User: A lysine midway along a helix sits at the centre of a site on large ribosomal subunit protein uL22, from a Chloroflexota bacterium. Here are that target and a nanobody directed at it.

Target: MATVAESHLVKASAIRVPGSAHKKRLIANLVRGKKANDAMVTLKFMPQAAAKDVAKVVATAIANAENNFGMNGDDLFIKSIMINDAPALKRRRFASRGRSVLRLKRYSHIHVVVTEQEGKVA

Starting nanobody: QVQLVESGGGLVQPGGSLRLSCVDSRSSFSDYVMNWYRQAPGKERELVAALADDYPIDYADSVKGRFTISRDNAKNTVYLQMRDLKPEDTAVYYCNLRDVWTLRYSPWGQGTQVTVSS

How do they meet?

Advisor: The structures and outcomes are all computed, with no measured affinities behind them. Numbering runs sequentially along each chain, without an antibody scheme.

The lysine is target Lys56, surrounded by binder Ser30, Val33, Ala52, Asp53, Ile57 and Val100. CDR1 also reaches target Lys52, while CDR2 lies beside the strand and loop from target Ser13 to Pro18. CDR3 spreads across the helical surface, from target Met40 to Asn67.

User: What happens with R98I, V100D and Y105F together in CDR3?

Advisor: The mutant ranks far lower than the start, which remains the incumbent. Originally, Arg98 hydrogen-bonds to target Thr60 and touches Ala63, Val100 rests on target Ala55 and Lys56, and Tyr105 hydrogen-bonds to target Asn67. The substitutions remove hydrogen-bonding groups and put charge into a nonpolar contact, but no reliable pose emerges, and their effects cannot be separated.

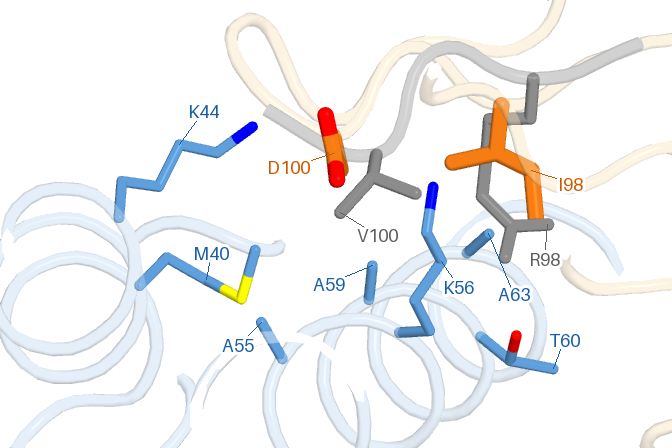
V100D and R98I near target Ala55, Lys56, Thr60 and Ala63, with old side chains gray, new ones orange and target residues blue. In every panel, a dashed line is a polar contact in that particular model; the text goes by what most predictions agree on, which may be fewer bonds.

User: And P56D in CDR2?

Advisor: Predicted affinity falls sharply. Binder Pro56 only grazes target Ser13, Ala14 and Ile15, and the aspartate mutant has no dependable placement. A carboxylate may be costly beside this uncharged stretch.

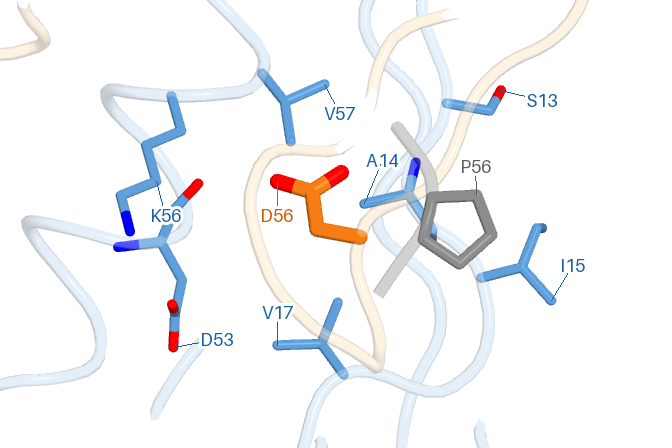
P56D, overlaid on the earlier pose, near target Ser13, Ala14 and Ile15.

User: How does D58E fare?

Advisor: The modelled interaction gets much weaker. Binder Asp58 hydrogen-bonds to target Asn64, whereas the glutamate mutant cannot be placed with confidence. The charge is unchanged, so the extra methylene may put it in an awkward position.

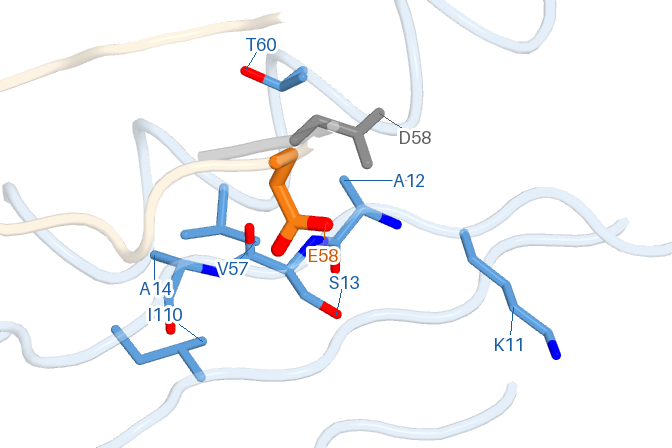
D58E, overlaid on the earlier pose, near target Lys11, Ala12, Ser13 and Thr60.

User: What about Y55H?

Advisor: It ranks far below the incumbent. In CDR2, Tyr55 lies against target Ala14, Val17 and Pro18 and hydrogen-bonds to target Asp53. With histidine the pose is uncertain; its smaller, more polar ring probably cannot both cover that patch and reach the aspartate.

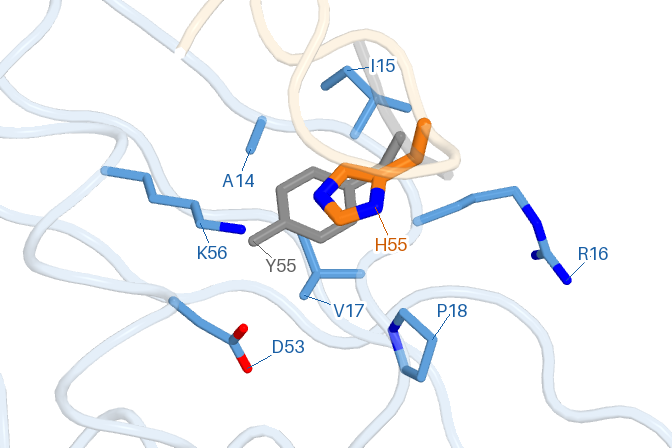
Y55H near target Ala14, Val17, Pro18 and Asp53.

User: And Y55S at the same position?

Advisor: Predicted affinity drops steeply, and no trustworthy pose results. Serine has a hydroxyl, but presumably needs the missing ring to carry it to target Asp53 and to cover target Val17.

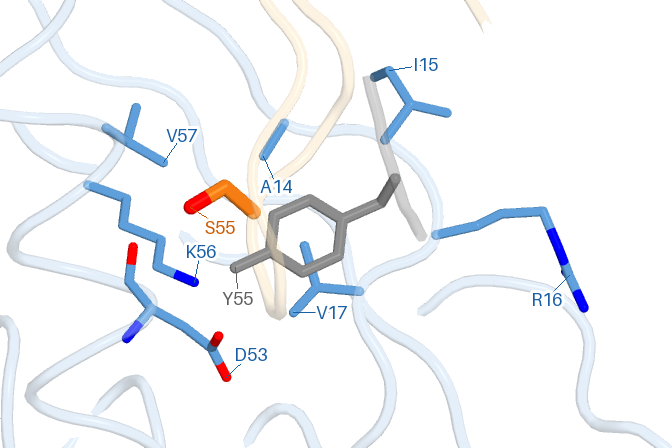
Y55S, overlaid on the earlier pose, near target Ala14, Val17 and Asp53.

User: What does W101I do?

Advisor: It makes the modelled interaction far weaker. In CDR3, Trp101 spans target Met40, Leu43, Lys44, Lys52 and Ala55, while isoleucine reaches only Lys44. This surface of nonpolar side chains and lysine stems seems to need breadth as well as hydrophobicity.

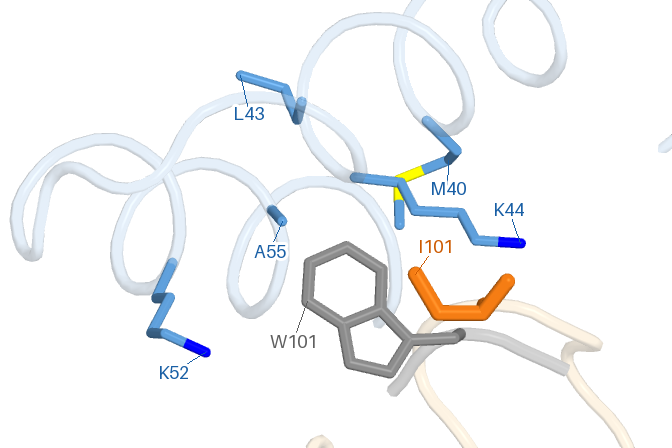
W101I near target Met40, Leu43, Lys44, Lys52 and Ala55.

User: How about P56L?

Advisor: This mutant ranks higher and becomes the incumbent. Where proline merely brushed the target, binder Leu56 forms a main-chain hydrogen bond with target Ile15, although binder Asp58 loses its bond to target Asn64. Replacing proline frees a backbone NH and relaxes the loop's geometry, which may allow the pairing. Aspartate frees that NH too, so the side chain evidently also matters.

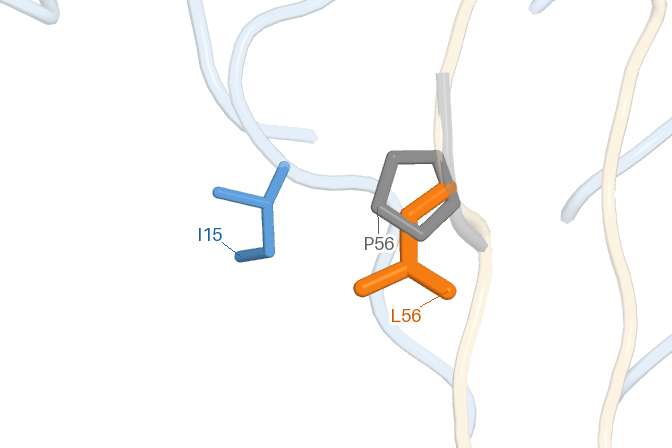
P56L beside target Ile15.

User: On that background, what do S30Q, I57E and D58S give?

Advisor: A large fall in predicted affinity. Binder Ile57 sits on target Ala14, Lys56 and Thr60, whereas glutamate only skims Ser13 and Ala14. Gln30 barely reaches target Lys52, and Ser58, like the aspartate before it, makes light contact. Binder Leu56 gains packing but loses its bond to target Ile15. Charge at position 57 is a plausible cause, though it is not isolated.

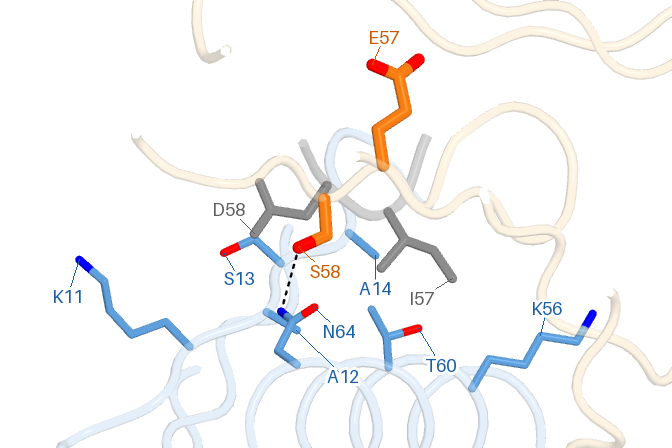
I57E and D58S near target Ala12, Ser13, Ala14, Lys56 and Thr60.

User: What about Y32Q in CDR1?

Advisor: The mutant ranks lower. Tyrosine and glutamine both scarcely touch target Lys56, so the contacts do not explain the difference.

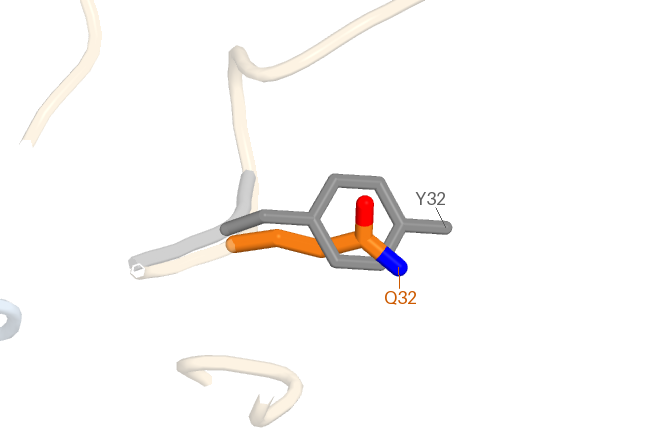
Y32Q, with no target residue close enough to draw.

User: And D53S, L56I and R98N combined?

Advisor: The modelled interaction gets much weaker. In the incumbent, binder Asp53 grazes target Lys56, Leu56 pairs with target Ile15, and Arg98 touches target Ala63 and forms a salt bridge with Glu66. Asparagine cannot supply that charge, but the mutant has no reliable pose, and any of the substitutions could be responsible.

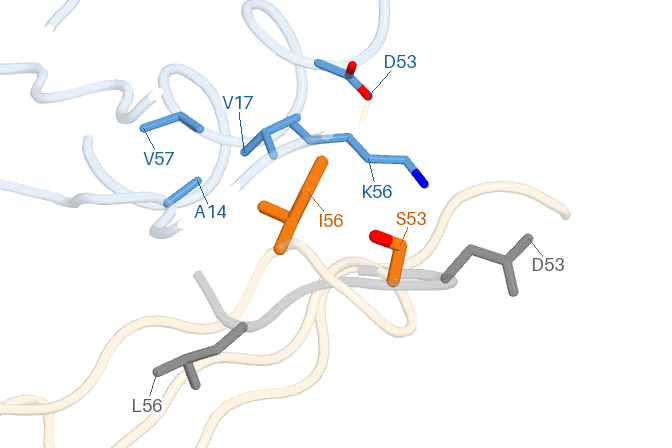
L56I and D53S near target Ala14, Val17, Asp53 and Lys56.

User: What comes of D31N, L56R and I57Y?

Advisor: Predicted affinity falls a long way, leaving no credible pose. D31N removes the charge that pairs with target Lys52, while arginine and tyrosine add bulk where CDR2 approaches target Ala14 and Ile15. Lost attraction and crowding are both possible.

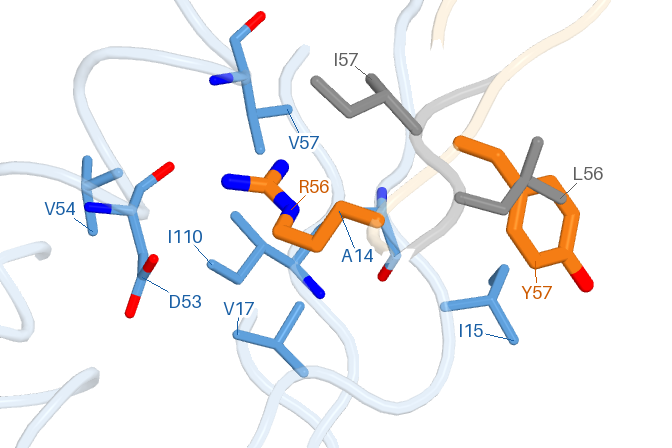
I57Y and L56R, overlaid on the earlier pose, near target Ala14, Ile15, Val17 and Val57.

User: How does Y55F compare?

Advisor: It ranks far lower. Phenylalanine cannot make tyrosine's hydrogen bond to target Asp53, and the pose shifts. The ring lies on target Arg16, Val17 and Pro18, and Phe55 takes over the main-chain bond to target Ile15 from binder Leu56. Binder Asp53 gains a salt bridge to target Lys56 but also nears the like-charged target Asp53. Together with the histidine and serine results, this suggests that position 55 needs both ring and hydroxyl.

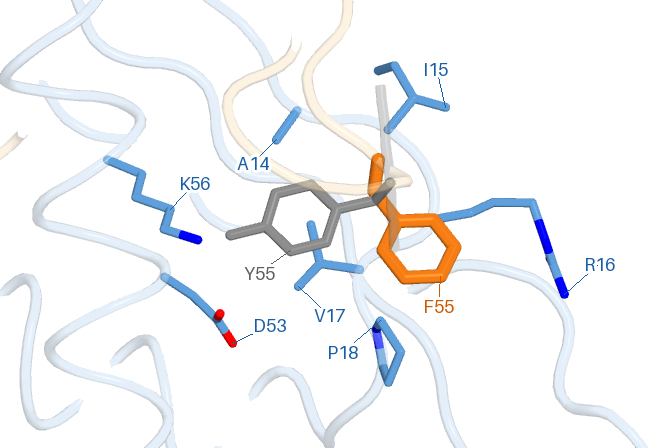
Y55F near target Arg16, Val17, Pro18 and Asp53.

User: What is the effect of Y32L?

Advisor: The modelled interaction weakens greatly. Leucine loses tyrosine's faint contact with target Lys56, and packing disappears between binder Ile57 and that lysine, and between framework Leu47 and target Asn64. Since glutamine also does poorly, Tyr32 may support the shape of the binder's loops.

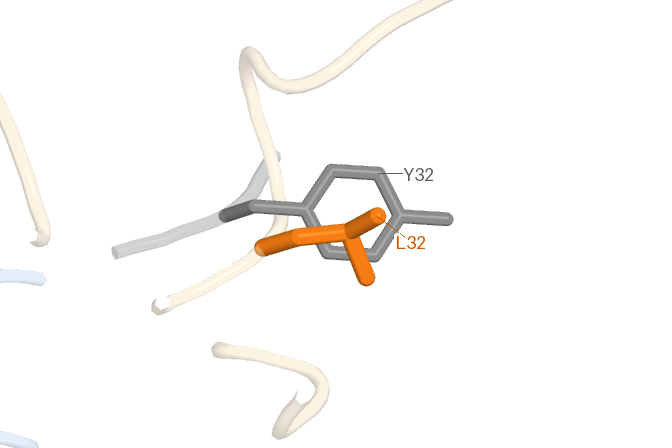
Y32L, with no target residue near enough to show.

User: And D31M, D54E and Y105V together?

Advisor: Predicted affinity falls. Met31 trades the salt bridge with target Lys52 for packing against Lys52 and Lys56. Glu54 gives up a light touch on target Pro18, and Val105 loses the hydrogen bond to target Asn67, which framework Tyr37 picks up as the pose shifts. No single substitution can be blamed.

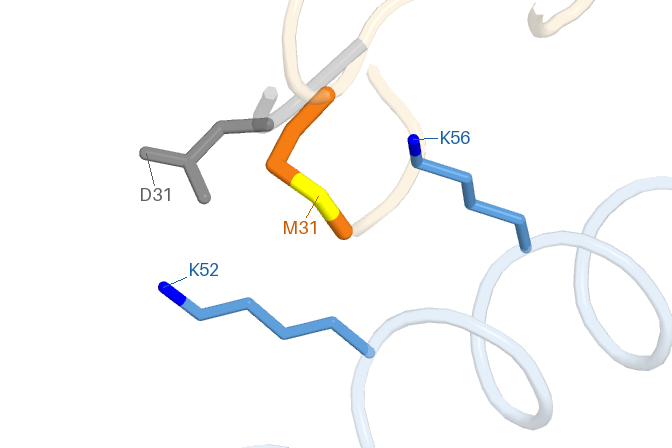
D31M near target Lys52 and Lys56.

User: What if those positions take D31F, D54Y and Y105R?

Advisor: That mutant ranks far below the incumbent. Arg105 keeps the hydrogen bond to target Asn67, but Phe31 only leans on target Lys52, without a salt bridge, and Tyr54 finds no lasting contact. Losing both acids may be costly against this lysine-rich site, even though binder Asp53 gains a salt bridge to target Lys56.

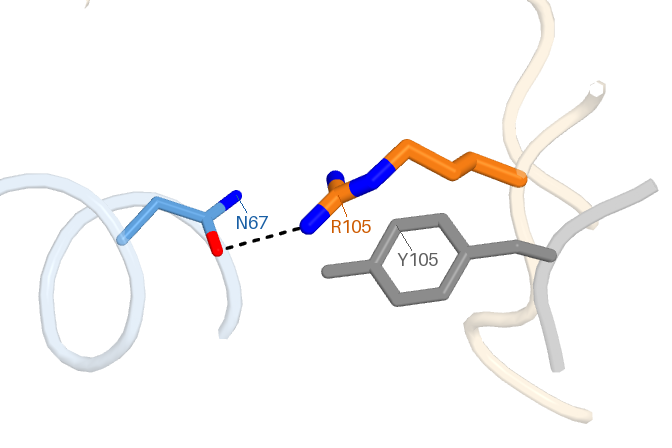
Y105R beside target Asn67.

User: How does I57L do?

Advisor: The modelled interaction gets weaker. Binder Leu57 keeps isoleucine's contact with target Ala14 but loses Lys56 and Thr60. Binder Arg98 also swaps its salt bridge with target Glu66 for a hydrogen bond to Thr60. The isomers are the same size, so branching next to the backbone may fit better here.

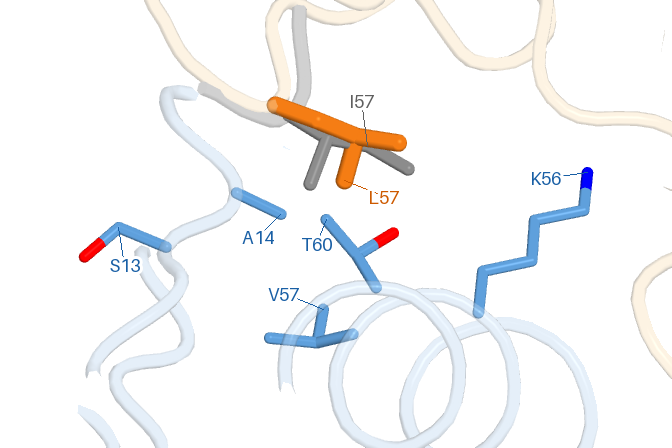
I57L near target Ala14, Lys56 and Thr60.

User: And D54E alone?

Advisor: Predicted affinity falls sharply. The slight contact with target Pro18 goes, binder Val33 leaves target Lys56, and Tyr55 leaves target Ala14 while gaining a main-chain bond to Ile15. Asp54 may help shape CDR2. The earlier triple mutant containing D54E loses less, so its cost appears to depend on context.

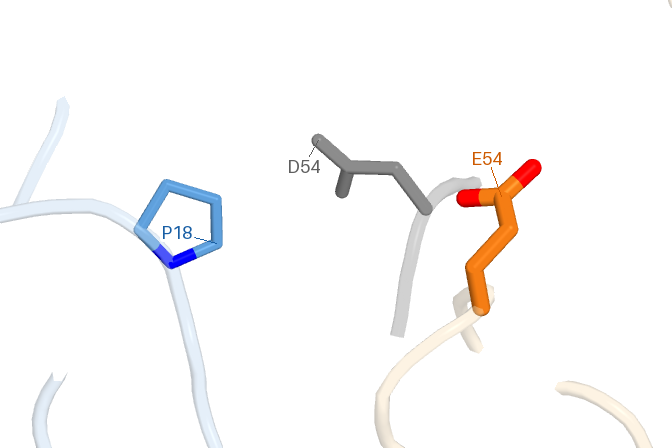
D54E near target Pro18.

User: What about L56V, I57V and L103G?

Advisor: The mutant ranks higher and takes over as the incumbent. Binder Val56 keeps the main-chain bond to target Ile15, and binder Val57 adds another to target Ala14 while resting on target Val57 and Thr60. Binder Asp58 regains target Asn64 and touches Ala12. Gly103 gives up leucine's packing on target Ala59 and Ile62. Compact valines, which favor extended backbones, may let CDR2 lie closer along the strand, but the credit belongs to the set.

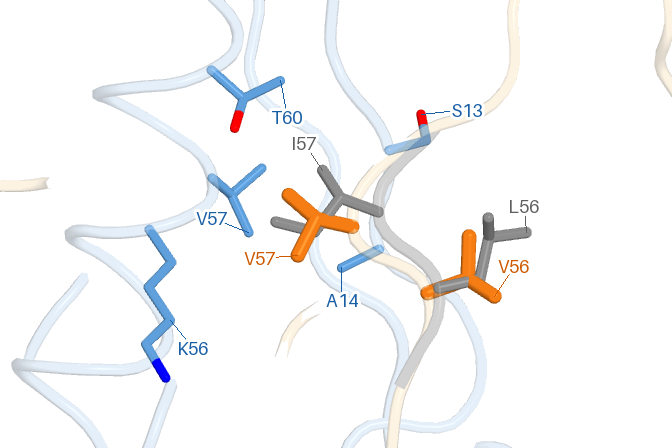
I57V and L56V near target Ser13, Ala14, Lys56, Val57 and Thr60.

User: From there, what do S30T, Y32H and V56I do?

Advisor: They make the modelled interaction much weaker. Thr30 loses serine's hydrogen bond to target Lys52, and His32 loses the faint contact with target Lys56. Binder Ile56 still pairs with target Ile15, which points toward CDR1, though the added bulk at 56 could contribute.

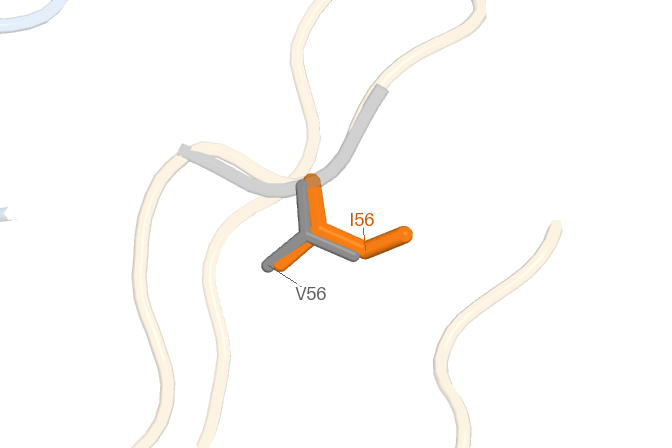
V56I, with no target residue close enough to appear.

User: Which design is best overall?

Advisor: The one carrying P56V, I57V and L103G relative to the start. It ranks far higher than the starting nanobody, and its predicted interface is confident.

Final nanobody: QVQLVESGGGLVQPGGSLRLSCVDSRSSFSDYVMNWYRQAPGKERELVAALADDYVVDYADSVKGRFTISRDNAKNTVYLQMRDLKPEDTAVYYCNLRDVWTGRYSPWGQGTQVTVSS

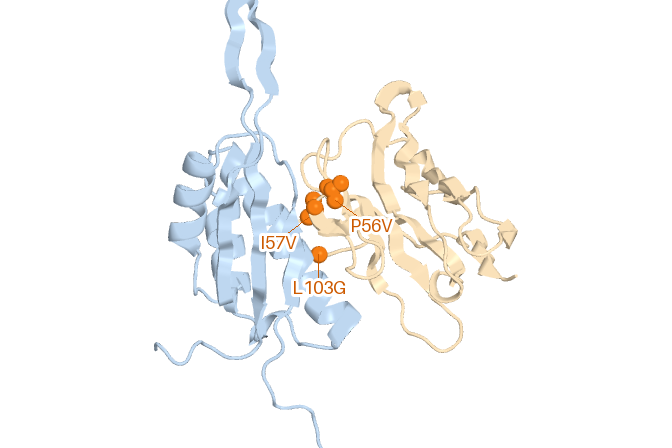
The final complex, with the target pale blue, the binder pale orange and side chains that differ from the start as orange spheres.

User: What does this target want from a binder?

Advisor: The predictions favor a CDR2 that pairs its backbone with target Ala14 and Ile15, with compact nonpolar residues at binder positions 56 and 57. Beside them, they favor Tyr55, covering target Val17 and Pro18 while hydrogen-bonding to target Asp53, and the short Asp58, reaching target Ser13 and Asn64. In CDR3, they favor the broad ring of Trp101 over target Met40, Leu43, Lys44 and Ala55.

The best model also pairs binder Ser30 and Asp31 with target Lys52, Arg98 with target Glu66, and Tyr105 with target Asn67, and rests Val100 on target Ala55 and Lys56. These positions change only in combinations, so their individual worth is less certain.

The predictions argue against proline or aspartate at binder position 56, leucine at 57, and lengthening Asp54 or Asp58. They also favor keeping Tyr32, even though it hardly touches the target.